The target is a Sel1 repeat family protein from a Nitrosomonadaceae bacterium.

Target sequence: MNNESDDFIDDLKYALDAWIREDYKTAYKVLLPLAEQEDTGAQFLIGLMYSSGLGVSQDIKTAFKWFRLAADQGDPDAQYVLGVSYDWGETVPKGCLGEGVPKDYKEALKWYRLSAEQGFAEAQYNLGVLHYHGRGVLQDHEEAAKWWKLAAEQKLEIAQWNLEMMHENSLN

Starting nanobody, numbered sequentially along the chain: QVQLQESGGGLVQAGGSLRLSCVASGRSVSAFIMVWFRQAPGKERKFVAAIWGGRTLYAESVKGRFTISRDNAKNTVHLQMNSLKPEDTAVYYCHSIDNETAEQYWGKGTQVTVSS

Co-folded model of the target and the binder:
């Protein structure tokens, strides 16, 4: 590398290429200093490496710390992962997202909403589910339908299915 | 079941343009880190472009000529390829990394042939 400003951008490309070739040790070595310098993409990828045991031993609690850093910076992928972690919580098996995290529907709602407002379809869907069943919030089928319509507009089939079932039920 | 399907490849003269599409099913494209690779016959697979979290990355050989974009409404990632060169001839693969599970998925590829 002959230029320091290009090293940062080139390092992300190099790490992703190493990742896809399953050279996870190399990917980790390149990504970690970028994540420590608060690059949100690198923070998310390091989190994913820890959650899945890629290039490091699996460690869901360490993964959560990295995802939280990226989520606090507004990364919608990380915000969705935090939502899932609080939605499922400590009821999940070891080695799954949510391990060591107390189930907390109010936290799940918060993180899902942040991600959903950025257009993340899976977060829109799960936010709708929480409203539909009144988990951490007063039950509200109209609010659920609002979020499911947004997810369905992005071709998330389960959201479209739920909207159709709600419509059929309301006609009865 | 996550499935990726590329389309939009073909034969084009040098200097021309193509628009590749990768349609995902089973999961929203917003749930993925989406990557385009290309592989010429007998060569290694090479990174072309990636999109996640509102960020885009490009291989130096395509920067300024190719644009990756996401259309969440159609659950599709596009690669707009302008100013095509014979060295861009390859099978282009859509690849995804699930942002929750880290599972990797590949499309079947679409052939791009750029004639001189």
């Amino acid at each position: 590398m002959n230029n320091e400003s290009d090293d940062f951008i080139d390092d992300l490309k190099y790490a992703l290429d190493a990742w896809i070739r399953e050279d996870y040790k190399t990917a980790y070595k390149v990504l970690l200093p970028l994540a420590e310098q608060e690059d949100t993409g690198a923070q998310f990828l390091i989190g994913l490496m820890y959650s899945s045991g890629l290039g490091v031993s699996q460690d869901i609690k360490t993964a959560f710390k990295w995802f939280r850093l990226a989520a606090d910076q507004g990364d919608p992928d990380a915000q969705y992962v935090l939502g899932v972690s609080y939605d499922w919580g400590e009821t999940v098996p070891k080695g799954c997202l949510g391990e060591g995290v107390p189930k907390d529907y109010k936290e799940a709602l918060k993180w899902y909403r942040l991600s959903a407002e950025q257009g993340f379809a899976e977060a829109q869907y799960n936010l709708g589910v929480l409203h539909y069943h009144g988990r951490g919030v007063l039950q509200d089928h109209e609010e659920a339908a609002k979020w499911w319509k947004l997810a369905a507009e992005q071709k998330l089939e389960i959201a479209q299915w739920n909207l159709e079932m709600m419509h059929e039920n309301s006609l009865n | 079941q996550v499935q990726l399907q590329e389309s939009g490849g073909g034969l084009v003269q040098a200097g021309g343009s193509l628009r590749l599409s990768c349609v995902a099913s089973g999961r929203s494209v917003s749930a993925f880190i989406m990557v385009w690779f290309r592989q010429a016959p007998g060569k290694e697979r090479k990174f072309v472009a990636a999109i996640w979290g509102g960020r885009t990355l490009y291989a130096e050989s395509v920067k300024g000529r190719f644009t990756i974009s996401r259309d969440n409404a159609k659950n599709t990632v596009h690669l707009q390829m302008n100013s095509l060169k014979p060295e861009d001839t390859a099978v282009y693969y859509c690849h995804s990394i699930d942002n929750e599970t880290a599972e990797q998925y590949w499309g079947k590829g679409t052939q791009v042939t750029v004639s001189s």

All structures and outcomes here are computed, with nothing measured in a laboratory.

The predicted consequence of L57F+Y58N is weakened binding relative to the starting design, which remains the incumbent. In the binder's CDR2, Leu57 originally rests against target Leu12 and Lys13, and the backbone of binder Tyr58 hydrogen-bonds to that lysine. The candidate cannot be placed reliably on the target, so its contacts offer no explanation.

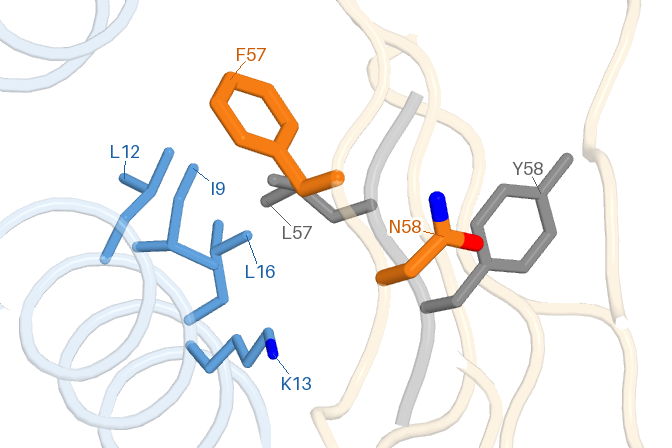
L57F+Y58N near target Leu12 and Lys13, with old side chains gray, new ones orange and target residues blue. These views use one predicted model apiece and draw its polar contacts as dashes; the discussion ignores those that don't recur across predictions.

If we introduce I97M+Q104N, we can expect looser binding. In the incumbent's CDR3, Ile97 lies against target Trp19 and Ile20, while Gln104 hydrogen-bonds to target Tyr24. The mutations remove a branch from one side chain and shorten the other, but the modelled complex is too uncertain to show which matters.

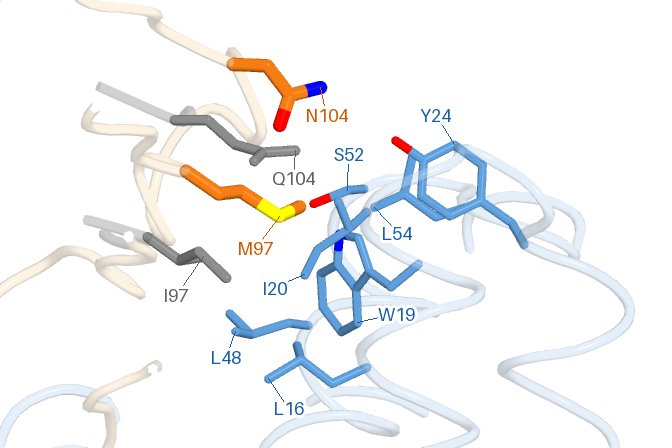
I97M+Q104N near target Trp19, Ile20 and Tyr24.

In terms of predicted binding, S28T+S30T makes the binder superior to the incumbent, and both CDR1 mutations are carried forward. Binder Ser28 offers a backbone hydrogen bond to target Glu122; Thr28 bonds to the same glutamate and also nestles against target Ala121 and Leu156. Binder Thr30, like the serine, touches target Phe120 and bonds to the Ala121 backbone. The added methyl at position 28 plausibly fills a small nonpolar space, although neither mutation is tested alone.

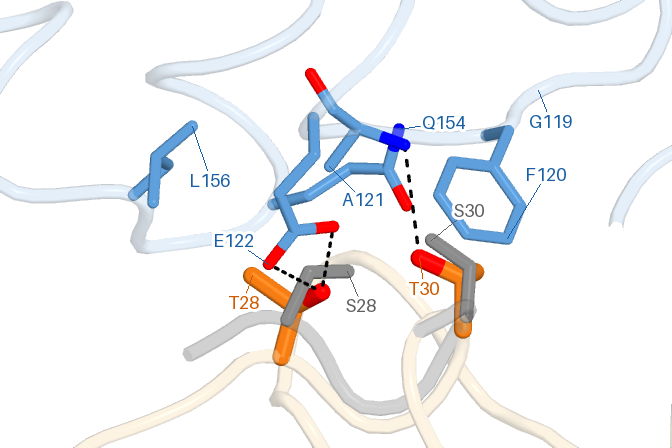
S28T+S30T near target Phe120, Ala121, Glu122 and Leu156.

The N99V variant is predicted to bind far more strongly than the incumbent, and replaces it. In CDR3, valine keeps the asparagine's contacts with target Phe44, Asp77 and Phe120 but gives up the hydrogen bond to Asp77. Neighbouring binder Glu100 gains one to target Tyr80. A site flanked by aromatic rings probably suits a compact hydrocarbon better than an amide, which is costly to strip of water.

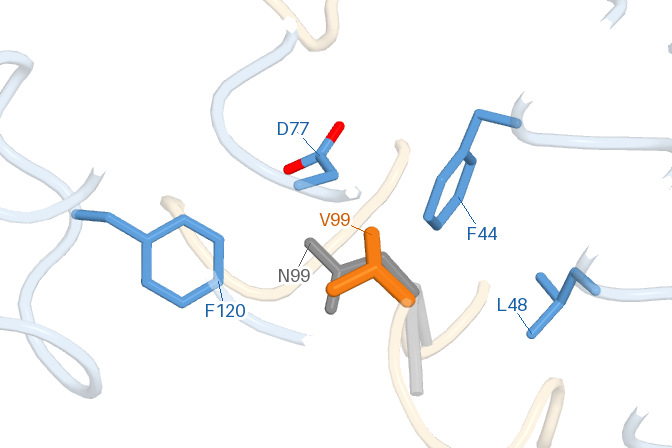
N99V among target Phe44, Asp77 and Phe120.

The computed consequence of R55N is weakened binding. The incumbent's Arg55, in CDR2, hydrogen-bonds to target Thr40 and lies over Gly41, whereas asparagine only grazes the glycine. The shorter side chain seems to lack the necessary reach.

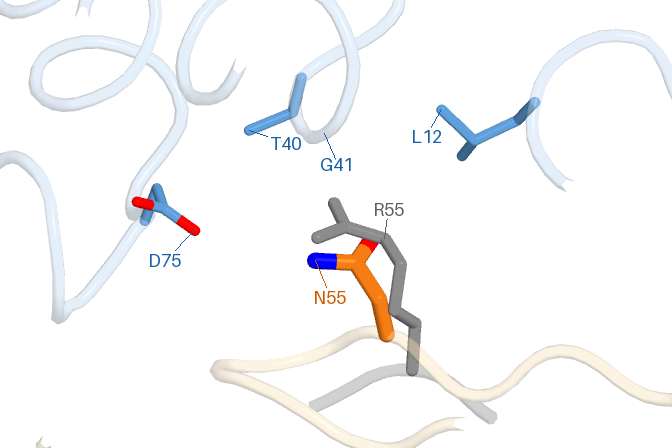
R55N near target Thr40 and Gly41.

With R27G+T101L, we can expect much looser binding. Binder Arg27 in CDR1 only brushes target Glu122, and glycine makes no lasting contact. In CDR3, Leu101 stays as marginal to target Ser52 as threonine, while binder Ile97 loses its packing against target Ile20. The changes at the mutated positions hardly explain so large a decline, though glycine may make CDR1 too flexible.

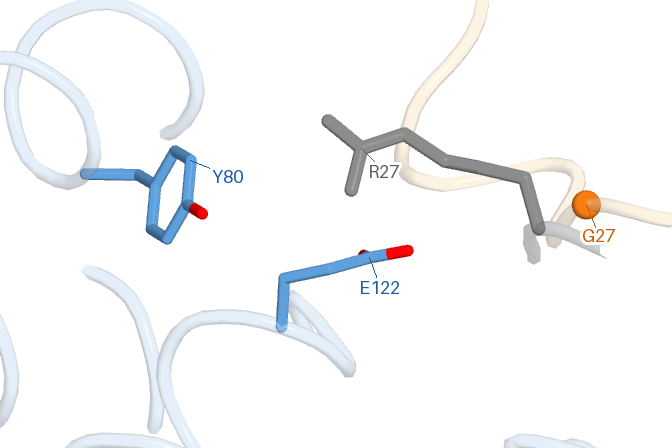
R27G with target Tyr80 and Glu122.

In modelled binding, T30Y+L57M makes the binder far inferior to the incumbent. Binder Tyr30 trades threonine's hydrogen bond to the target Ala121 backbone for one to the Gln118 backbone, and spreads over Pro76, Gly119 and Phe120. Binder Met57 retains leucine's partners, while Arg55 loses its bond to target Thr40. The added contacts do not pay off, perhaps because the bulky ring disturbs the seating of CDR1.

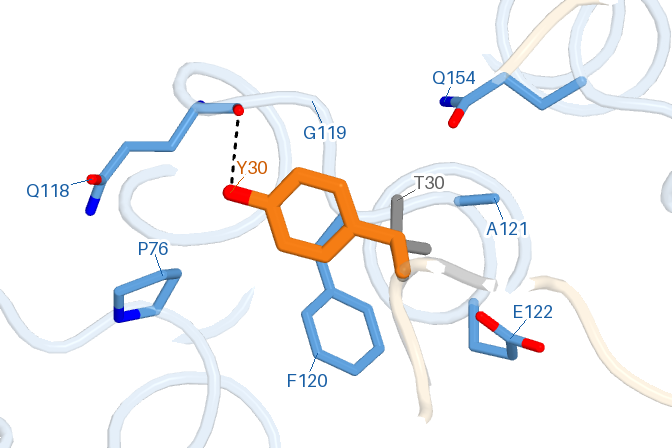
T30Y near target Pro76, Gln118, Phe120 and Ala121.

The Y58N+I97F variant is expected to show much weaker binding than the incumbent. Binder Asn58 loses tyrosine's faint contact with target Lys13. Binder Phe97 still meets target Trp19 but exchanges Ile20 for Leu54. The nanobody shifts, and its Thr28 and Thr30 lose their hold on target Ala121. One reading is that an oversized ring in CDR3 levers CDR1 out of place, though I97F is not isolated.

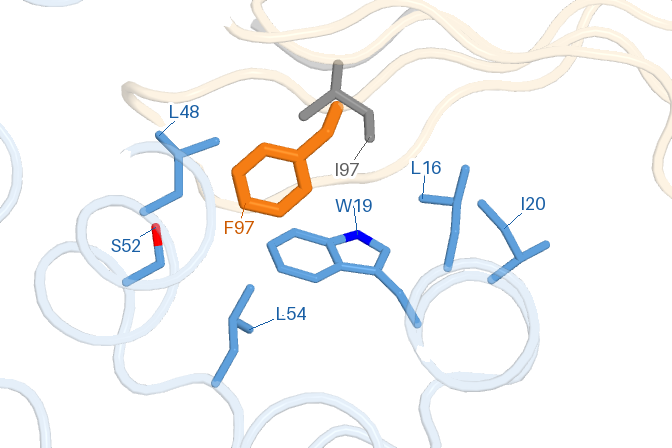
I97F near target Trp19, Ile20 and Leu54.

The predicted result of T30S+R55N is weakened binding. Binder Ser30 preserves the bond to the target Ala121 backbone and touches Phe120, while binder Asn55 again forfeits the bond to target Thr40. R55N alone produces a similar decline, so there is no clear cost to assign to the serine.

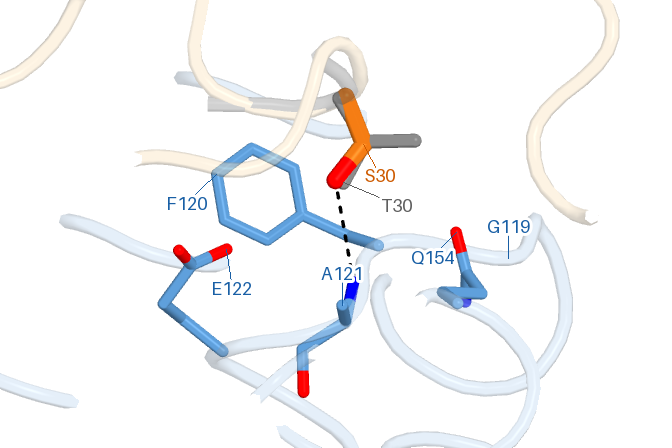
T30S near target Phe120 and Ala121.

If we introduce A59Q+A102M, the prediction is much looser binding. Binder position 59, in CDR2, merely skims target Lys13 with either side chain. In CDR3, Met102 adds target Trp19 to alanine's contact with Leu48, but binder Val99 comes away from target Asp77 and Phe120. The longer side chain may prop the loop away from a more valuable site.

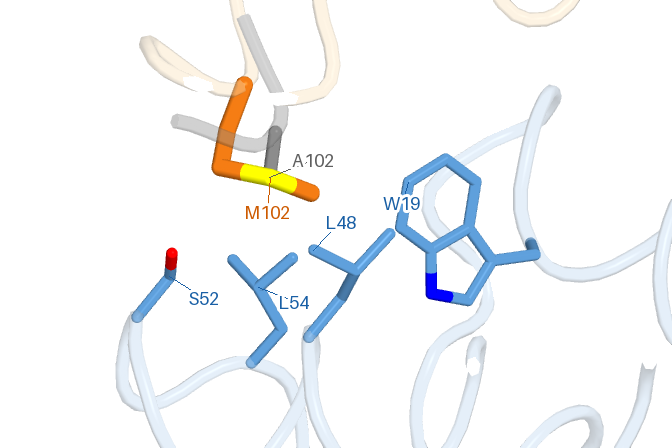
A102M near target Trp19 and Leu48.

For predicted binding, T28N+T30E leaves the binder far inferior to the incumbent. Binder Asn28 abandons threonine's contacts with target Ala121, Glu122 and Leu156 for a hydrogen bond to the Gln154 backbone. Binder Glu30 keeps the bond to target Ala121 but brings negative charge near Glu122. Lost packing and repulsion could both contribute.

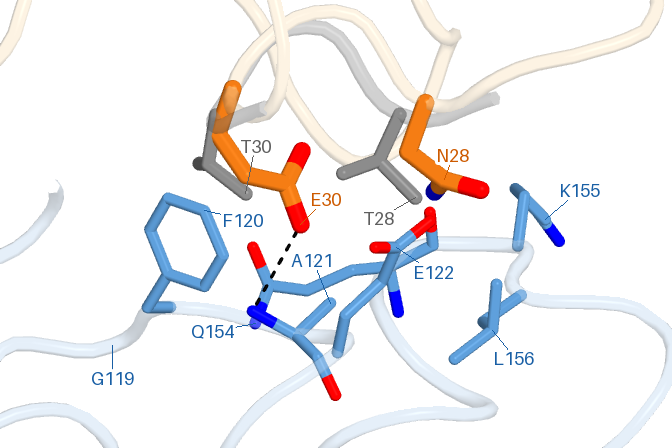
T28N+T30E near target Ala121, Glu122, Gln154 and Leu156.

The Y58V+E100L variant is predicted to show stronger binding and becomes the incumbent. Binder Val58, like tyrosine, scarcely reaches target Lys13. In CDR3, Leu100 gives up glutamate's hydrogen bond to target Tyr80 but stays against the ring and also meets target Leu97. A better match to this hydrophobic patch is the likelier explanation, although the two mutations are not separated.

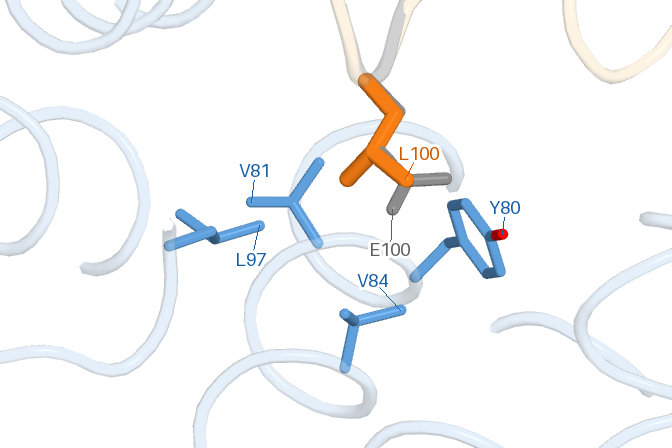
E100L near target Tyr80, Val84 and Leu97.

The expected consequence of G54L+T56I is preserved binding, and the incumbent stays. Neither original CDR2 residue engages the target consistently. Binder Leu54 now reaches target Pro76, and binder Arg55 gains a salt bridge to target Asp77, while the new isoleucine finds no regular partner. The extra contacts bring no evident benefit.

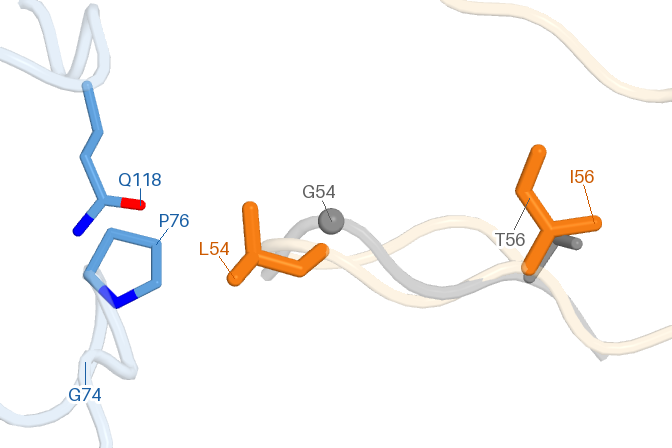
G54L+T56I with target Gly74, Pro76 and Gln118.

On introducing T30S+V99Y, we can expect much looser binding. Binder Ser30 bonds to target Glu122 in place of threonine's contacts with Phe120 and Ala121, and binder Thr28 loses its backbone bond to that glutamate. Binder Tyr99 keeps valine's partners and hydrogen-bonds to target Asp77. As with asparagine, that bond accompanies a poorer outcome, suggesting that compact nonpolar packing matters more, though T30S may share the cost.

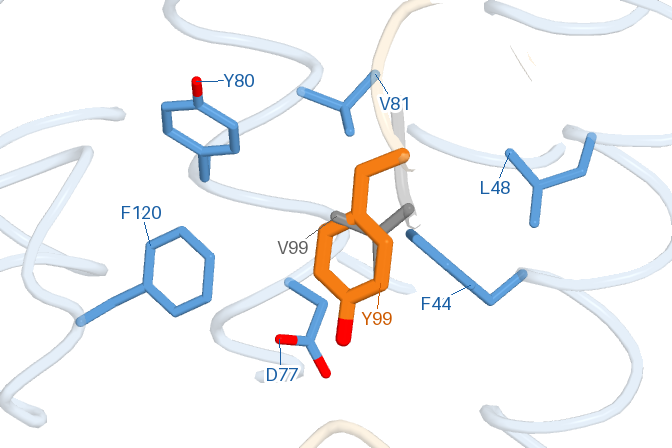
V99Y among target Phe44, Asp77 and Phe120.

In terms of computed binding, R55L makes the binder inferior to the incumbent. Binder Arg55 now forms a salt bridge with target Asp75 besides its contacts with Thr40 and Gly41. Leucine retains only a glancing touch on the glycine, presumably because a shorter, nonpolar side chain cannot serve these polar partners.

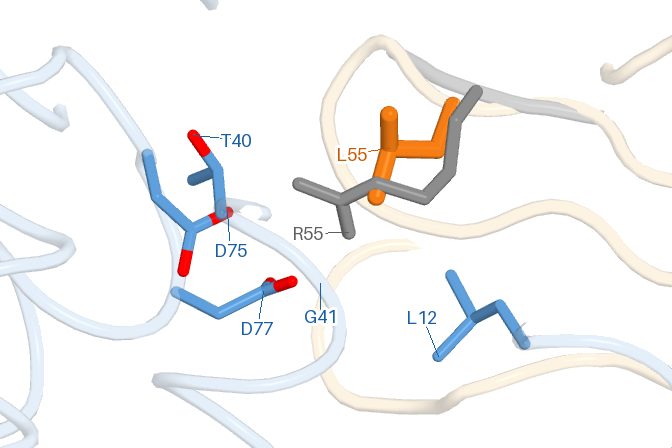
R55L near target Thr40, Gly41 and Asp75.

The G53S+D98L variant is predicted to show much weaker binding than the incumbent. In CDR2, Ser53 hydrogen-bonds to target Asp75 and Asp77, which glycine only skirts. In CDR3, Leu98 remains as peripheral to target Leu48 as aspartate. Despite new salt bridges elsewhere, binder Thr28 loses packing and a backbone bond with target Glu122, and binder Trp52 leaves target Leu45. The new bonds may come at the expense of the wider fit, though either mutation could be responsible.

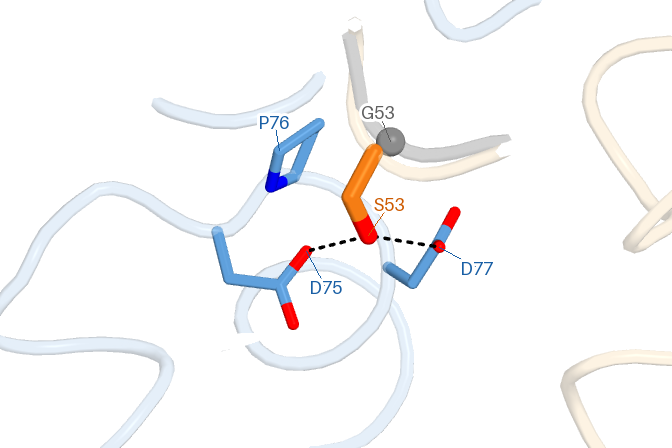
G53S near target Asp75, Pro76 and Asp77.

The modelled consequence of W52F+R55N is preserved binding, and the incumbent is retained. In CDR2, Phe52 keeps tryptophan's contacts with target Gly41 and Leu45 but loses Leu12 and Leu16, and binder Asn55 lacks arginine's polar bonds. Since R55N is harmful in an earlier background, the smaller ring or the intervening mutations may compensate, but the contacts do not show how.

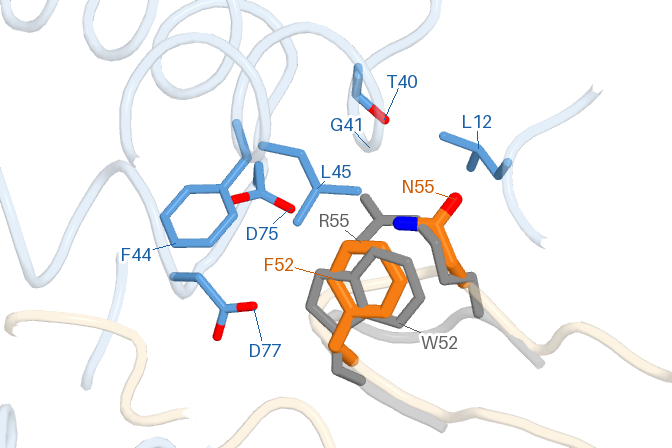
W52F+R55N near target Leu12, Thr40, Gly41, Leu45 and Asp75.

If we introduce L57V+V58L, we can expect steady binding, so the incumbent stands. Binder Val57 keeps leucine's contacts with target Leu12 and Lys13 and adds Leu16, while binder Leu58 stays at the fringe of target Lys13. The framework gains contacts with target Leu16, Ile20 and Arg21, but binder Thr28, Val35 and Trp52 each give up an interaction, so gains and losses may cancel.

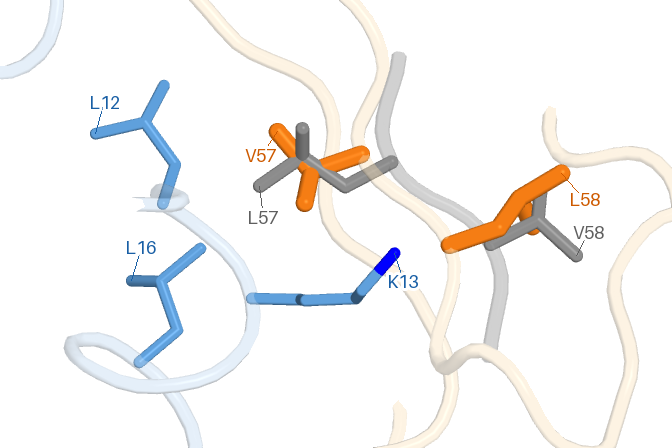
L57V+V58L near target Leu12, Lys13 and Leu16.

The best design overall carries S28T+S30T+Y58V+N99V+E100L. It is predicted to bind far better than the starting nanobody, and its interface is modelled with confidence.

Final sequence: QVQLQESGGGLVQAGGSLRLSCVASGRTVTAFIMVWFRQAPGKERKFVAAIWGGRTLVAESVKGRFTISRDNAKNTVHLQMNSLKPEDTAVYYCHSIDVLTAEQYWGKGTQVTVSS

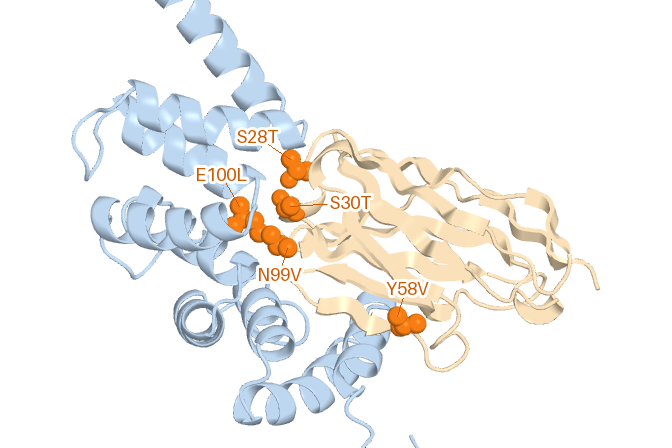
The final complex, with the target pale blue, the binder pale orange and the side chains that differ from the start as orange spheres.

Against this target, the predictions favor modestly sized aliphatic side chains in CDR3. The clearest case is binder Val99 against target Phe44, Asp77 and Phe120, the only gain traced to a single mutation. Paired mutations also support binder Leu100 against target Tyr80 and Leu97, binder Ile97 against target Ile20, and a small binder Ala102 against target Leu48. In CDR1, they favor small hydroxyl-bearing residues, with binder Thr28 meeting target Ala121, Glu122 and Leu156, and binder Thr30 bonding to the Ala121 backbone.

In CDR2, the preferred choice at position 55 is arginine, whose long, positive side chain reaches target Thr40 and Asp75, although asparagine is tolerated alongside W52F. Binder positions 54, 56, 57 and 58 accept some aliphatic substitutions with little predicted change.

The predictions argue against bulky residues at binder positions 30, 97, 99 and 102, negative charge near target Glu122, and the pairs R27G+T101L and G53S+D98L, though these cautions all rest on double mutations. Above all, they disfavor new local contacts that come with a looser seating of CDR1 or CDR3.